Designing an antibody Fv against an Anaerovibrio protein

The target is a bacteriocin-type signal sequence-containing protein from Anaerovibrio.

Target sequence: MKMDKLNKLSNDELKQVAGGCDYETSNDSKFLNVLLRGTDYHRCDRYGKFKIFWGSSKRYGPCEDIENSWRVLGIEMVPYAVDHNEYWLNGKLLTRDEAWDYAEKLVGKHLERKDWDW

Starting Fv, with its heavy chain (HC) and light chain (LC) each numbered sequentially: VH: EVQLVESGGGLVQPGRSLRLSCTASGFNFDVQGMSWVRQAPGKGLEWVAEITPELFDYHTEYAESVKGRFTISRDDSKSIVYLQMNSLRTEDTALYYCTRNRYYALGPGGSTSIFMDVWGKGTTVTVSS VL: DIQMTQSPSSVSASVGDRVTITCRASQSISKRLNWYQQKPGKAPKLLIYAASNLQSGVPSRFSGSGSGTDFTLTISSLQPEDFASYFCQQSYSTPYTFGGGTKVEME

Structure prediction before any mutation:
Amino acid sequence: MKMDKLNKLSNDELKQVAGGCDYETSNDSKFLNVLLRGTDYHRCDRYGKFKIFWGSSKRYGPCEDIENSWRVLGIEMVPYAVDHNEYWLNGKLLTRDEAWDYAEKLVGKHLERKDWDW
Amino acid sequence: EVQLVESGGGLVQPGRSLRLSCTASGFNFDVQGMSWVRQAPGKGLEWVAEITPELFDYHTEYAESVKGRFTISRDDSKSIVYLQMNSLRTEDTALYYCTRNRYYALGPGGSTSIFMDVWGKGTTVTVSS
Amino acid sequence: DIQMTQSPSSVSASVGDRVTITCRASQSISKRLNWYQQKPGKAPKLLIYAASNLQSGVPSRFSGSGSGTDFTLTISSLQPEDFASYFCQQSYSTPYTFGGGTKVEME
């Protein structure tokens, strides 16, 4: 994909080109970064959706960092280009809301949108 | 200060029953799986039973040696896991540990590894004539 | 049931020695293997989960490796507090069987 075309795309259009992974995974990184502060869990960095898009095909890129934070909570986050990310916990498929709620309960913290969306 | 404290052990005759309790504190019990693991005097470790949290419909699993005789259950409101042991045999004599089960995702497809990251000090069950 | 065979059953070693303990599963268990340490009169303590992941608070001289059927726990430089029994455990399927244990004792 040429850089000029990518720069013209809206957030919704970028989601369609890169799938749901980059948008949802970006917000996951911001949420997990705040949630896991001060814990012994692997704490991923915060990533914007463009950084995830450019890094999604790389070994040990932003997606792998975020996936590692999910793994230590017991969740396999599986990105899909067309659909939403899947969140698997011990063979059970969770919605994103259920995965976030599980992480919060596991850590013992509750976050509002203003706590992580900055 | 995560803690698991077992109680209810004792000396009983074969064929009798005991109920073990494990009180959990310092973590959100509602989202954790729990197990019982036993260790006979001078022997190795034997996993006995597991109960999953409500998210997994409180699914239970048992070692073959205790199926039909032992029942694991939990009360999330009290943060207690129980082991009801019926028809006790001399080979059930052991120190019984309560454990917290955690999950680690291994990769695609929801594959997981389960491990016991917190153990209580145990409660002793002696089954003897 | 998946059988877990540990070897050796005991090892005599000195402080500073490299100690290697092996565990073999009767079928492939992928990386679903845990290692525990147990000192006399104490509950087991988790060292390693999922074959190679070091539990928080466990010294880095402990390491785990392997996948499939053959697994290894290594203590790179034995310390006085490491004299204990060590157990592997498969978490691939119930019953979550343990190995028979390896006693590491002072030479």
């Amino acid at each position: 994909m040429k850089m000029d075309k990518l720069n013209k795309l809206s957030n919704d259009e970028l989601k369609q080109v890169a799938g749901g992974c980059d948008y949802e995974t970006s917000n996951d990184s911001k949420f997990l970064n705040v949630l896991l502060r001060g814990t012994d869990y692997h704490r991923c960095d915060r990533y914007g959706k463009f950084k995830i898009f450019w890094g999604s095909s790389k070994r040990y890129g932003p997606c792998e960092d975020i996936e590692n934070s999910w793994r230590v909570l017991g969740i396999e986050m599986v990105p899909y280009a067309v659909d939403h990310n899947e969140y698997w916990l011990n063979g059970k498929l969770l919605t994103r809301d259920e995965a976030w709620d599980y992480a919060e309960k596991l850590v013992g913290k509750h976050l509002e949108r203003k706590d992580w969306d900055w | 200060e995560v803690q698991l404290v077992e109680s209810g052990g004792g000396l009983v005759q074969p064929g009798r029953s005991l109920r073990l309790s494990c009180t959990a504190s310092g973590f959100n019990f509602d989202v954790q799986g729990m197990s019982w693991v036993r260790q006979a005097p001078g022997k190795g470790l034997e996993w006995v039973a597991e109960i999953t949290p409500e998210l997994f419909d409180y699914h239970t699993e048992y070692a073959e040696s205790v199926k039909g005789r032992f029942t694991i259950s939990r009360d999330d409101s009290k943060s207690i896991v129980y082991l009801q042991m019926n028809s006790l045999r001399t080979e059930d004599t052991a120190l019984y540990y309560c454990t917290r089960n955690r999950y680690y995702a291994l990769g695609p497809g929801g594959s997981t590894s389960i491990f016991m990251d917190v153990w209580g000090k145990g409660t002793t069950v002696t089954v003897s004539s | 049931d998946i059988q877990m065979t540990q070897s050796p059953s005991s090892v005599s070693a000195s402080v500073g020695d490299r100690v290697t303990i092996t565990c073999r599963a009767s079928q492939s268990i992928s990386k679903r293997l845990n290692w525990y340490q147990q000192k006399p009169g104490k509950a087991p303590k988790l060292l390693i989960y999922a074959a190679s992941n070091l539990q928080s608070g466990v010294p880095s001289r402990f390491s785990g490796s392997g996948s499939g059927t053959d697994f290894t726990l290594t203590i790179s430089s034995l310390q006085p507090e490491d004299f204990a029994s060590y157990f592997c455990q498969q978490s691939y399927s119930t019953p979550y069987t343990f190995g028979g244990g390896t006693k590491v004792e002072m030479e």

Every structure and outcome here comes from computation, not from a laboratory measurement.

1. Q: What does HC A105L, in CDR-H3, do to the starting design?

A: Predicted affinity decreases, so the starting design remains the current lead. HC Ala105 makes a backbone hydrogen bond with target Arg71 and fits against Arg71, Ile75 and Glu76. With leucine, the Fv docks differently, placing this residue against target Phe53, Pro79, Tyr80 and Ala81. The original site probably lacks room for the larger side chain.

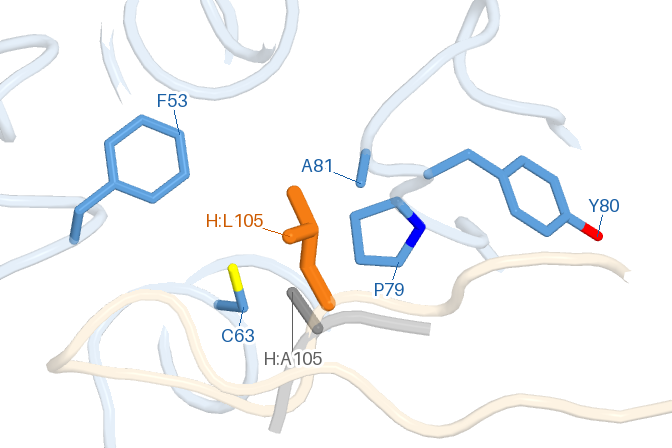
HC A105L near target Phe53, Pro79, Tyr80 and Ala81, with the old binder overlaid on the new pose (old side chain gray, new one orange, target residues blue). Here and below, any dashes link polar atoms that lie close in one sampled model; the text follows the consensus of the predictions, so the two can differ.

2. Q: How does HC Q32F, in CDR-H1, fare?

A: It ranks higher and becomes the current lead. The glutamine only grazes target Leu106, whereas phenylalanine rests against it, plausibly giving that hydrophobic helix residue a more suitable partner. HC Arg102 also moves its hydrogen bond from target Tyr41 to the backbone of Val72.

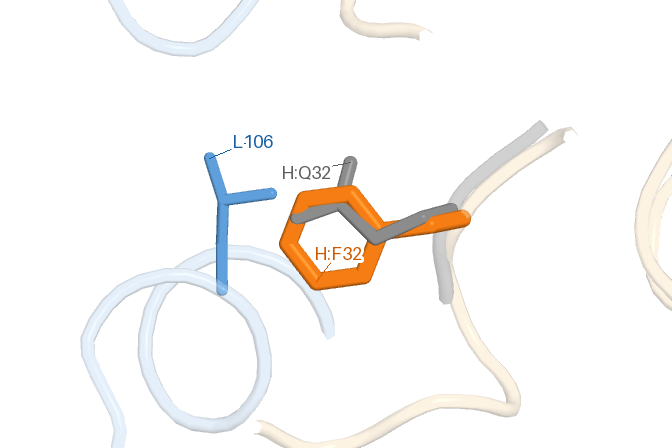
HC Q32F beside target Leu106.

3. Q: What follows from HC G109Y in CDR-H3?

A: Predicted affinity increases, and the mutation is kept. The glycine has no stable contact, but tyrosine lies against target Trp88 and hydrogen-bonds to Glu76 through its backbone. Neighboring HC Gly110 gains backbone bonds to target Glu76 and Asn90, although some packing on target Tyr102 and Leu89 is lost. The benefit may come from a better-seated loop as much as from the ring.

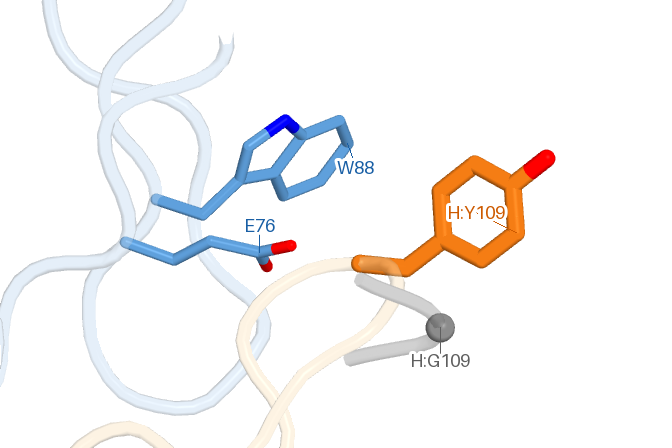
HC G109Y with target Glu76 and Trp88, the old binder overlaid on the new pose.

4. Q: What happens when HC Y104F, S111E and T112S are combined with LC L33F?

A: The design ranks better, and all four mutations enter the current lead. HC Phe104 covers target Arg71 and Val72 just as tyrosine does. HC Ser112 hydrogen-bonds to the backbone of target Asn90, a residue the threonine also bonds to, while HC Gly110 loses its bond there. Neither HC 111 nor LC 33 makes lasting contact, before or after. The contacts do not explain the gain, and no single mutation can be credited.

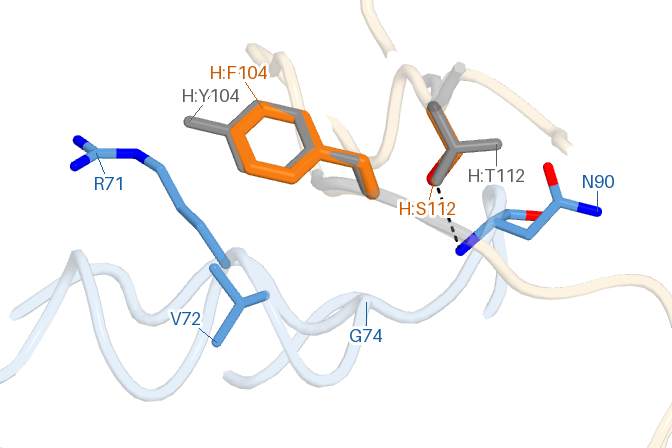
HC Y104F and T112S with target Arg71, Val72, Gly74 and Asn90.

5. Q: What is the effect of HC G107S in CDR-H3?

A: It is predicted to be damaging and is dropped. Glycine brushes target Glu76 and serine brushes Arg71, while HC Leu55 gains contact with target Leu94. These changes offer no clear cause, though the loop may depend on glycine's backbone freedom.

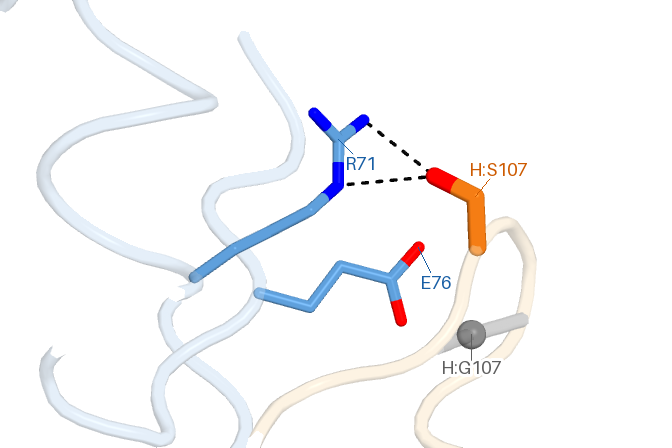
HC G107S near target Arg71 and Glu76.

6. Q: How does a design with HC Y103E, G107E and Y109R plus LC S56I compare?

A: Predicted affinity is far lower, and the current lead stands. HC Glu103 keeps the backbone bond to target Gly74 but loses the tyrosine's packing against Leu89 and Asn90. HC Glu107 forms a salt bridge with target Arg71, yet lies close to the like charge of Glu76. HC Arg109 reaches target Trp88 and Gly91, while HC Gly110, HC Ser112 and LC 56 each lose a hydrogen bond. Lost packing and charge repulsion are plausible causes, but neither is isolated.

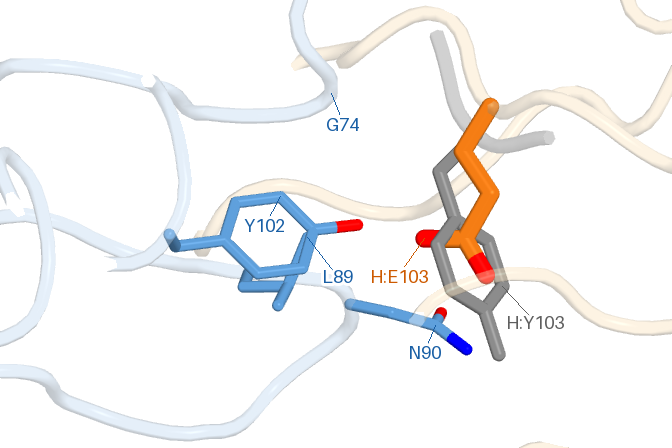
HC Y103E with target Gly74, Leu89, Asn90 and Tyr102.

7. Q: What do HC V31E, F104Q, A105T and G110A do together?

A: The design ranks far worse and is discarded. No reliable pose emerges, so its contacts are unknown. In the current lead, HC Val31 and Phe104 provide nonpolar packing, while HC Ala105 and Gly110 hold their backbones against the target. Adding polarity to the first pair and bulk to the second could both contribute.

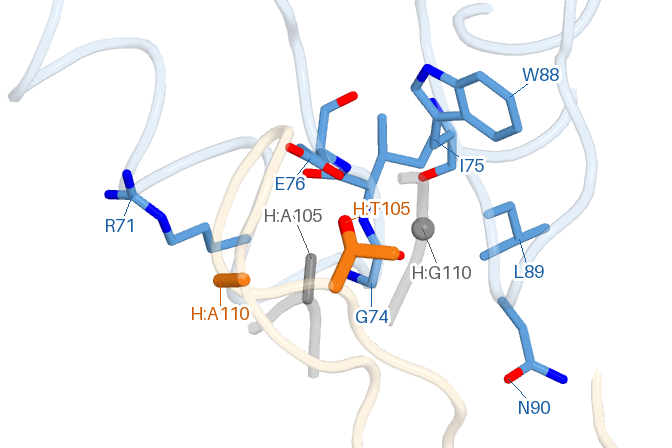
HC A105T and G110A overlaid on the earlier design's pose, near target Arg71, Glu76, Trp88 and Asn90.

8. Q: What does LC S56G, in CDR-L2, change?

A: Predicted affinity is about the same, and the current lead keeps serine. LC Ser56 touches and hydrogen-bonds to target Asp40, which glycine hardly reaches. That bond therefore seems to add little, perhaps because water can replace it.

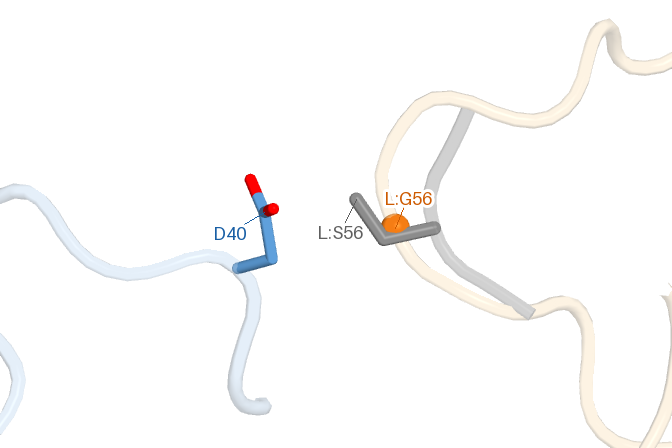
LC S56G beside target Asp40.

9. Q: Where does HC V31I, in CDR-H1, rank?

A: It ranks roughly level with the current lead and is not adopted. Both side chains sit against target Tyr102, Lys105 and Leu106, and HC Leu55 picks up target Leu94. The helix surface appears to accept an extra carbon without rewarding it.

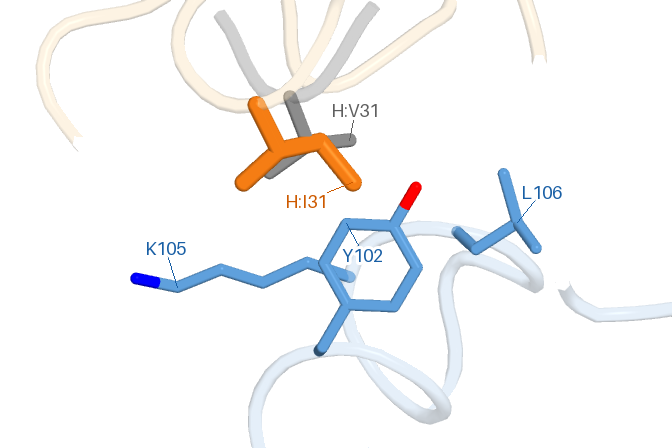
HC V31I with target Tyr102, Lys105 and Leu106.

10. Q: What comes of HC S112L in CDR-H3?

A: Predicted affinity is lower, so serine stays. Leucine contacts target Gly74 and Asn90 but loses serine's hydrogen bond to the Asn90 backbone. Elsewhere, HC Leu55 and Phe56 come away from target Lys92, and HC Arg102 trades its bond to target Val72 for a salt bridge with Asp40. A small hydroxyl side chain probably fits here without disturbing the neighboring loop.

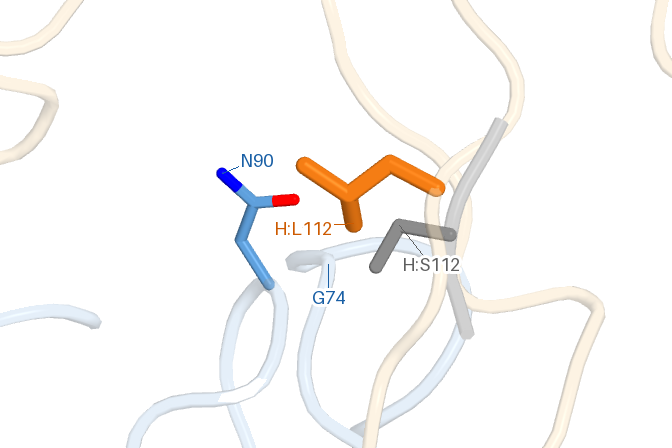
HC S112L with target Gly74 and Asn90.

11. Q: What is the result of HC F104N, G110K and S112T with LC S56N?

A: The set is predicted to be severely damaging and is not kept. HC Asn104 only skims target Arg71 and Val72, which the ring covers. HC Lys110 touches target Trp88 but lacks glycine's backbone bonds to Glu76 and Gly91, and HC Tyr109 loses its bond to target Glu76 too. HC Thr112 and LC Asn56 stay in contact without hydrogen bonds. Loss of the ring and of the backbone bonds may both matter.

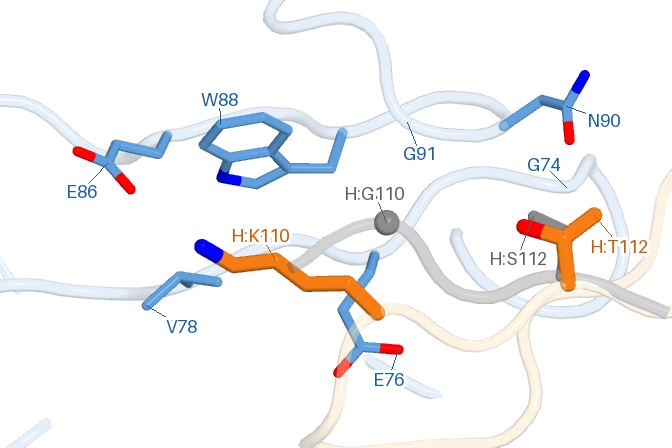
HC G110K and S112T near target Glu76, Trp88, Asn90 and Gly91.

12. Q: What happens with the reversion HC F104Y alone?

A: It is predicted to be tolerated, with little change, and phenylalanine stays. Either ring lies against target Arg71 and Val72, so the hydroxyl seems unimportant. This suggests that the gain in design 4 owes more to its other mutations.

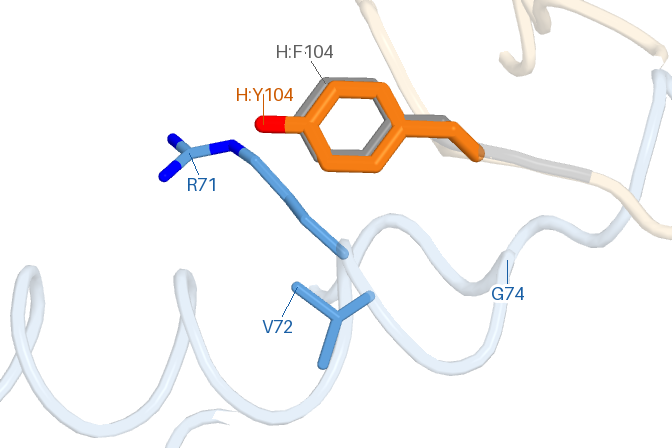
HC F104Y with target Arg71, Val72 and Gly74.

13. Q: How does HC R102L, in CDR-H3, compare?

A: Predicted affinity is essentially unchanged, and the current lead keeps arginine. Leucine gives up the contact with target Tyr41 and the bond to the Val72 backbone, meeting target Leu106 instead. Either the exchange is even or neither set of contacts contributes much.

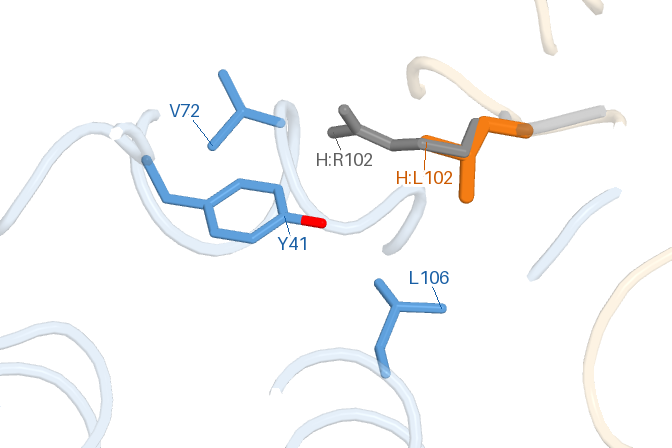
HC R102L with target Tyr41, Val72 and Leu106.

14. Q: How do HC F56Y, F104L and Y109R fare alongside LC Y49K?

A: Predicted affinity decreases sharply, and none is carried forward. The complex is too uncertain for its contacts to be read. In the current lead, HC Phe56 of CDR-H2 lies against target Leu89, Asn90 and Lys92, HC Phe104 covers target Arg71 and Val72, and framework LC Tyr49 grazes that same valine. Removing three aromatic rings while adding two positive charges may be responsible, but the effects cannot be separated.

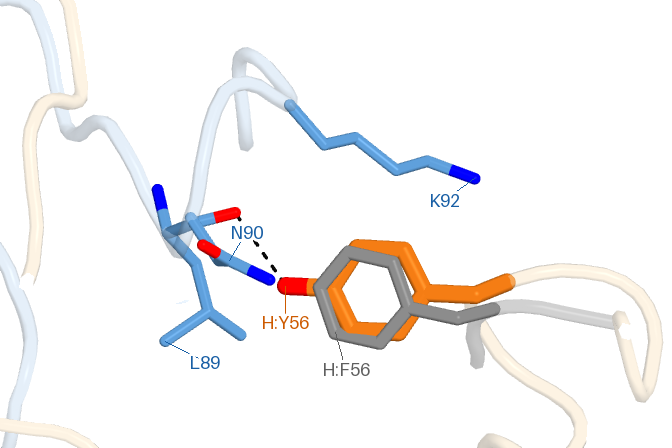
HC F56Y with target Leu89, Asn90 and Lys92.

15. Q: What about HC Y103V, F104A and Y109F together with LC Y49R?

A: This design ranks far lower, leaving the current lead in place. HC Val103 still meets target Leu89 and Asn90 but loses the backbone bond to Gly74. HC Ala104 no longer covers target Arg71 and Val72, and HC Ala105 loses its bond to target Arg71. Neither HC Phe109 nor LC Arg49 holds a stable contact. The rings at HC 103 and 104 may help position the loop's backbone, although this design does not isolate them.

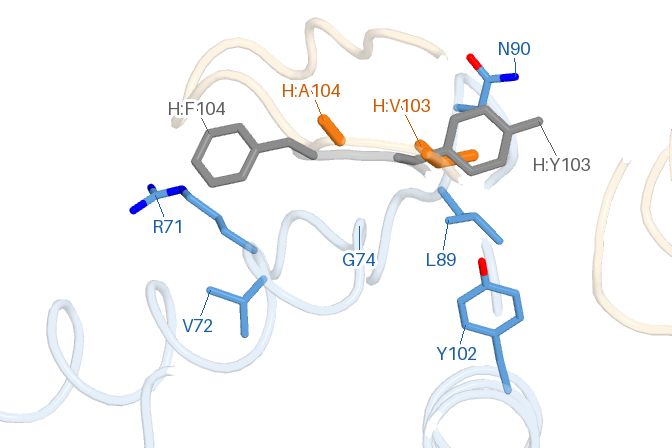
HC Y103V and F104A near target Arg71, Val72, Gly74, Leu89 and Asn90.

The best overall is design 4, which ranks far higher than the start and has a confidently predicted interface. It carries HC Q32F, Y104F, G109Y, S111E and T112S, plus LC L33F.

Final sequence: VH: EVQLVESGGGLVQPGRSLRLSCTASGFNFDVFGMSWVRQAPGKGLEWVAEITPELFDYHTEYAESVKGRFTISRDDSKSIVYLQMNSLRTEDTALYYCTRNRYFALGPYGESSIFMDVWGKGTTVTVSS VL: DIQMTQSPSSVSASVGDRVTITCRASQSISKRFNWYQQKPGKAPKLLIYAASNLQSGVPSRFSGSGSGTDFTLTISSLQPEDFASYFCQQSYSTPYTFGGGTKVEME

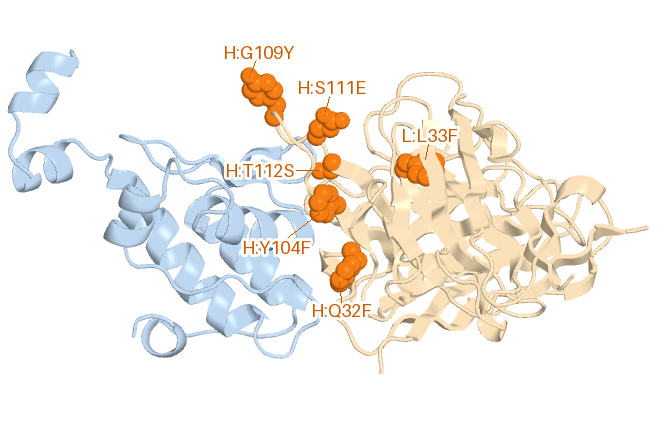
The final complex, with the target pale blue, the binder pale orange and side chains that differ from the start shown as orange spheres.

Against this target, the predictions favor a CDR-H3 held by backbone hydrogen bonds: HC 103 to target Gly74, HC 105 to target Arg71, HC 109 to target Glu76, and HC 110 to target Glu76 and Gly91. Small residues suit the loop, with alanine at HC 105, glycine at HC 107 and serine at HC 112, while tyrosine is preferred to glycine at HC 109. Tyrosine at HC 103, phenylalanine or tyrosine at HC 104 and glycine at HC 110 also look worth keeping, though the case against replacing them rests on combined mutations.

Around that loop, the predictions favor nonpolar packing: valine or isoleucine at HC 31 and phenylalanine at HC 32 against the target helix bearing Leu106. HC Phe56 near target Leu89 and HC Asn28 at target Lys105 also contribute contacts, but neither is tested alone. HC 102 and LC 56 appear more forgiving. The changes to avoid, by these predictions, are extra bulk at the small CDR-H3 positions and combinations that replace the loop's aromatic rings with smaller, polar or charged side chains.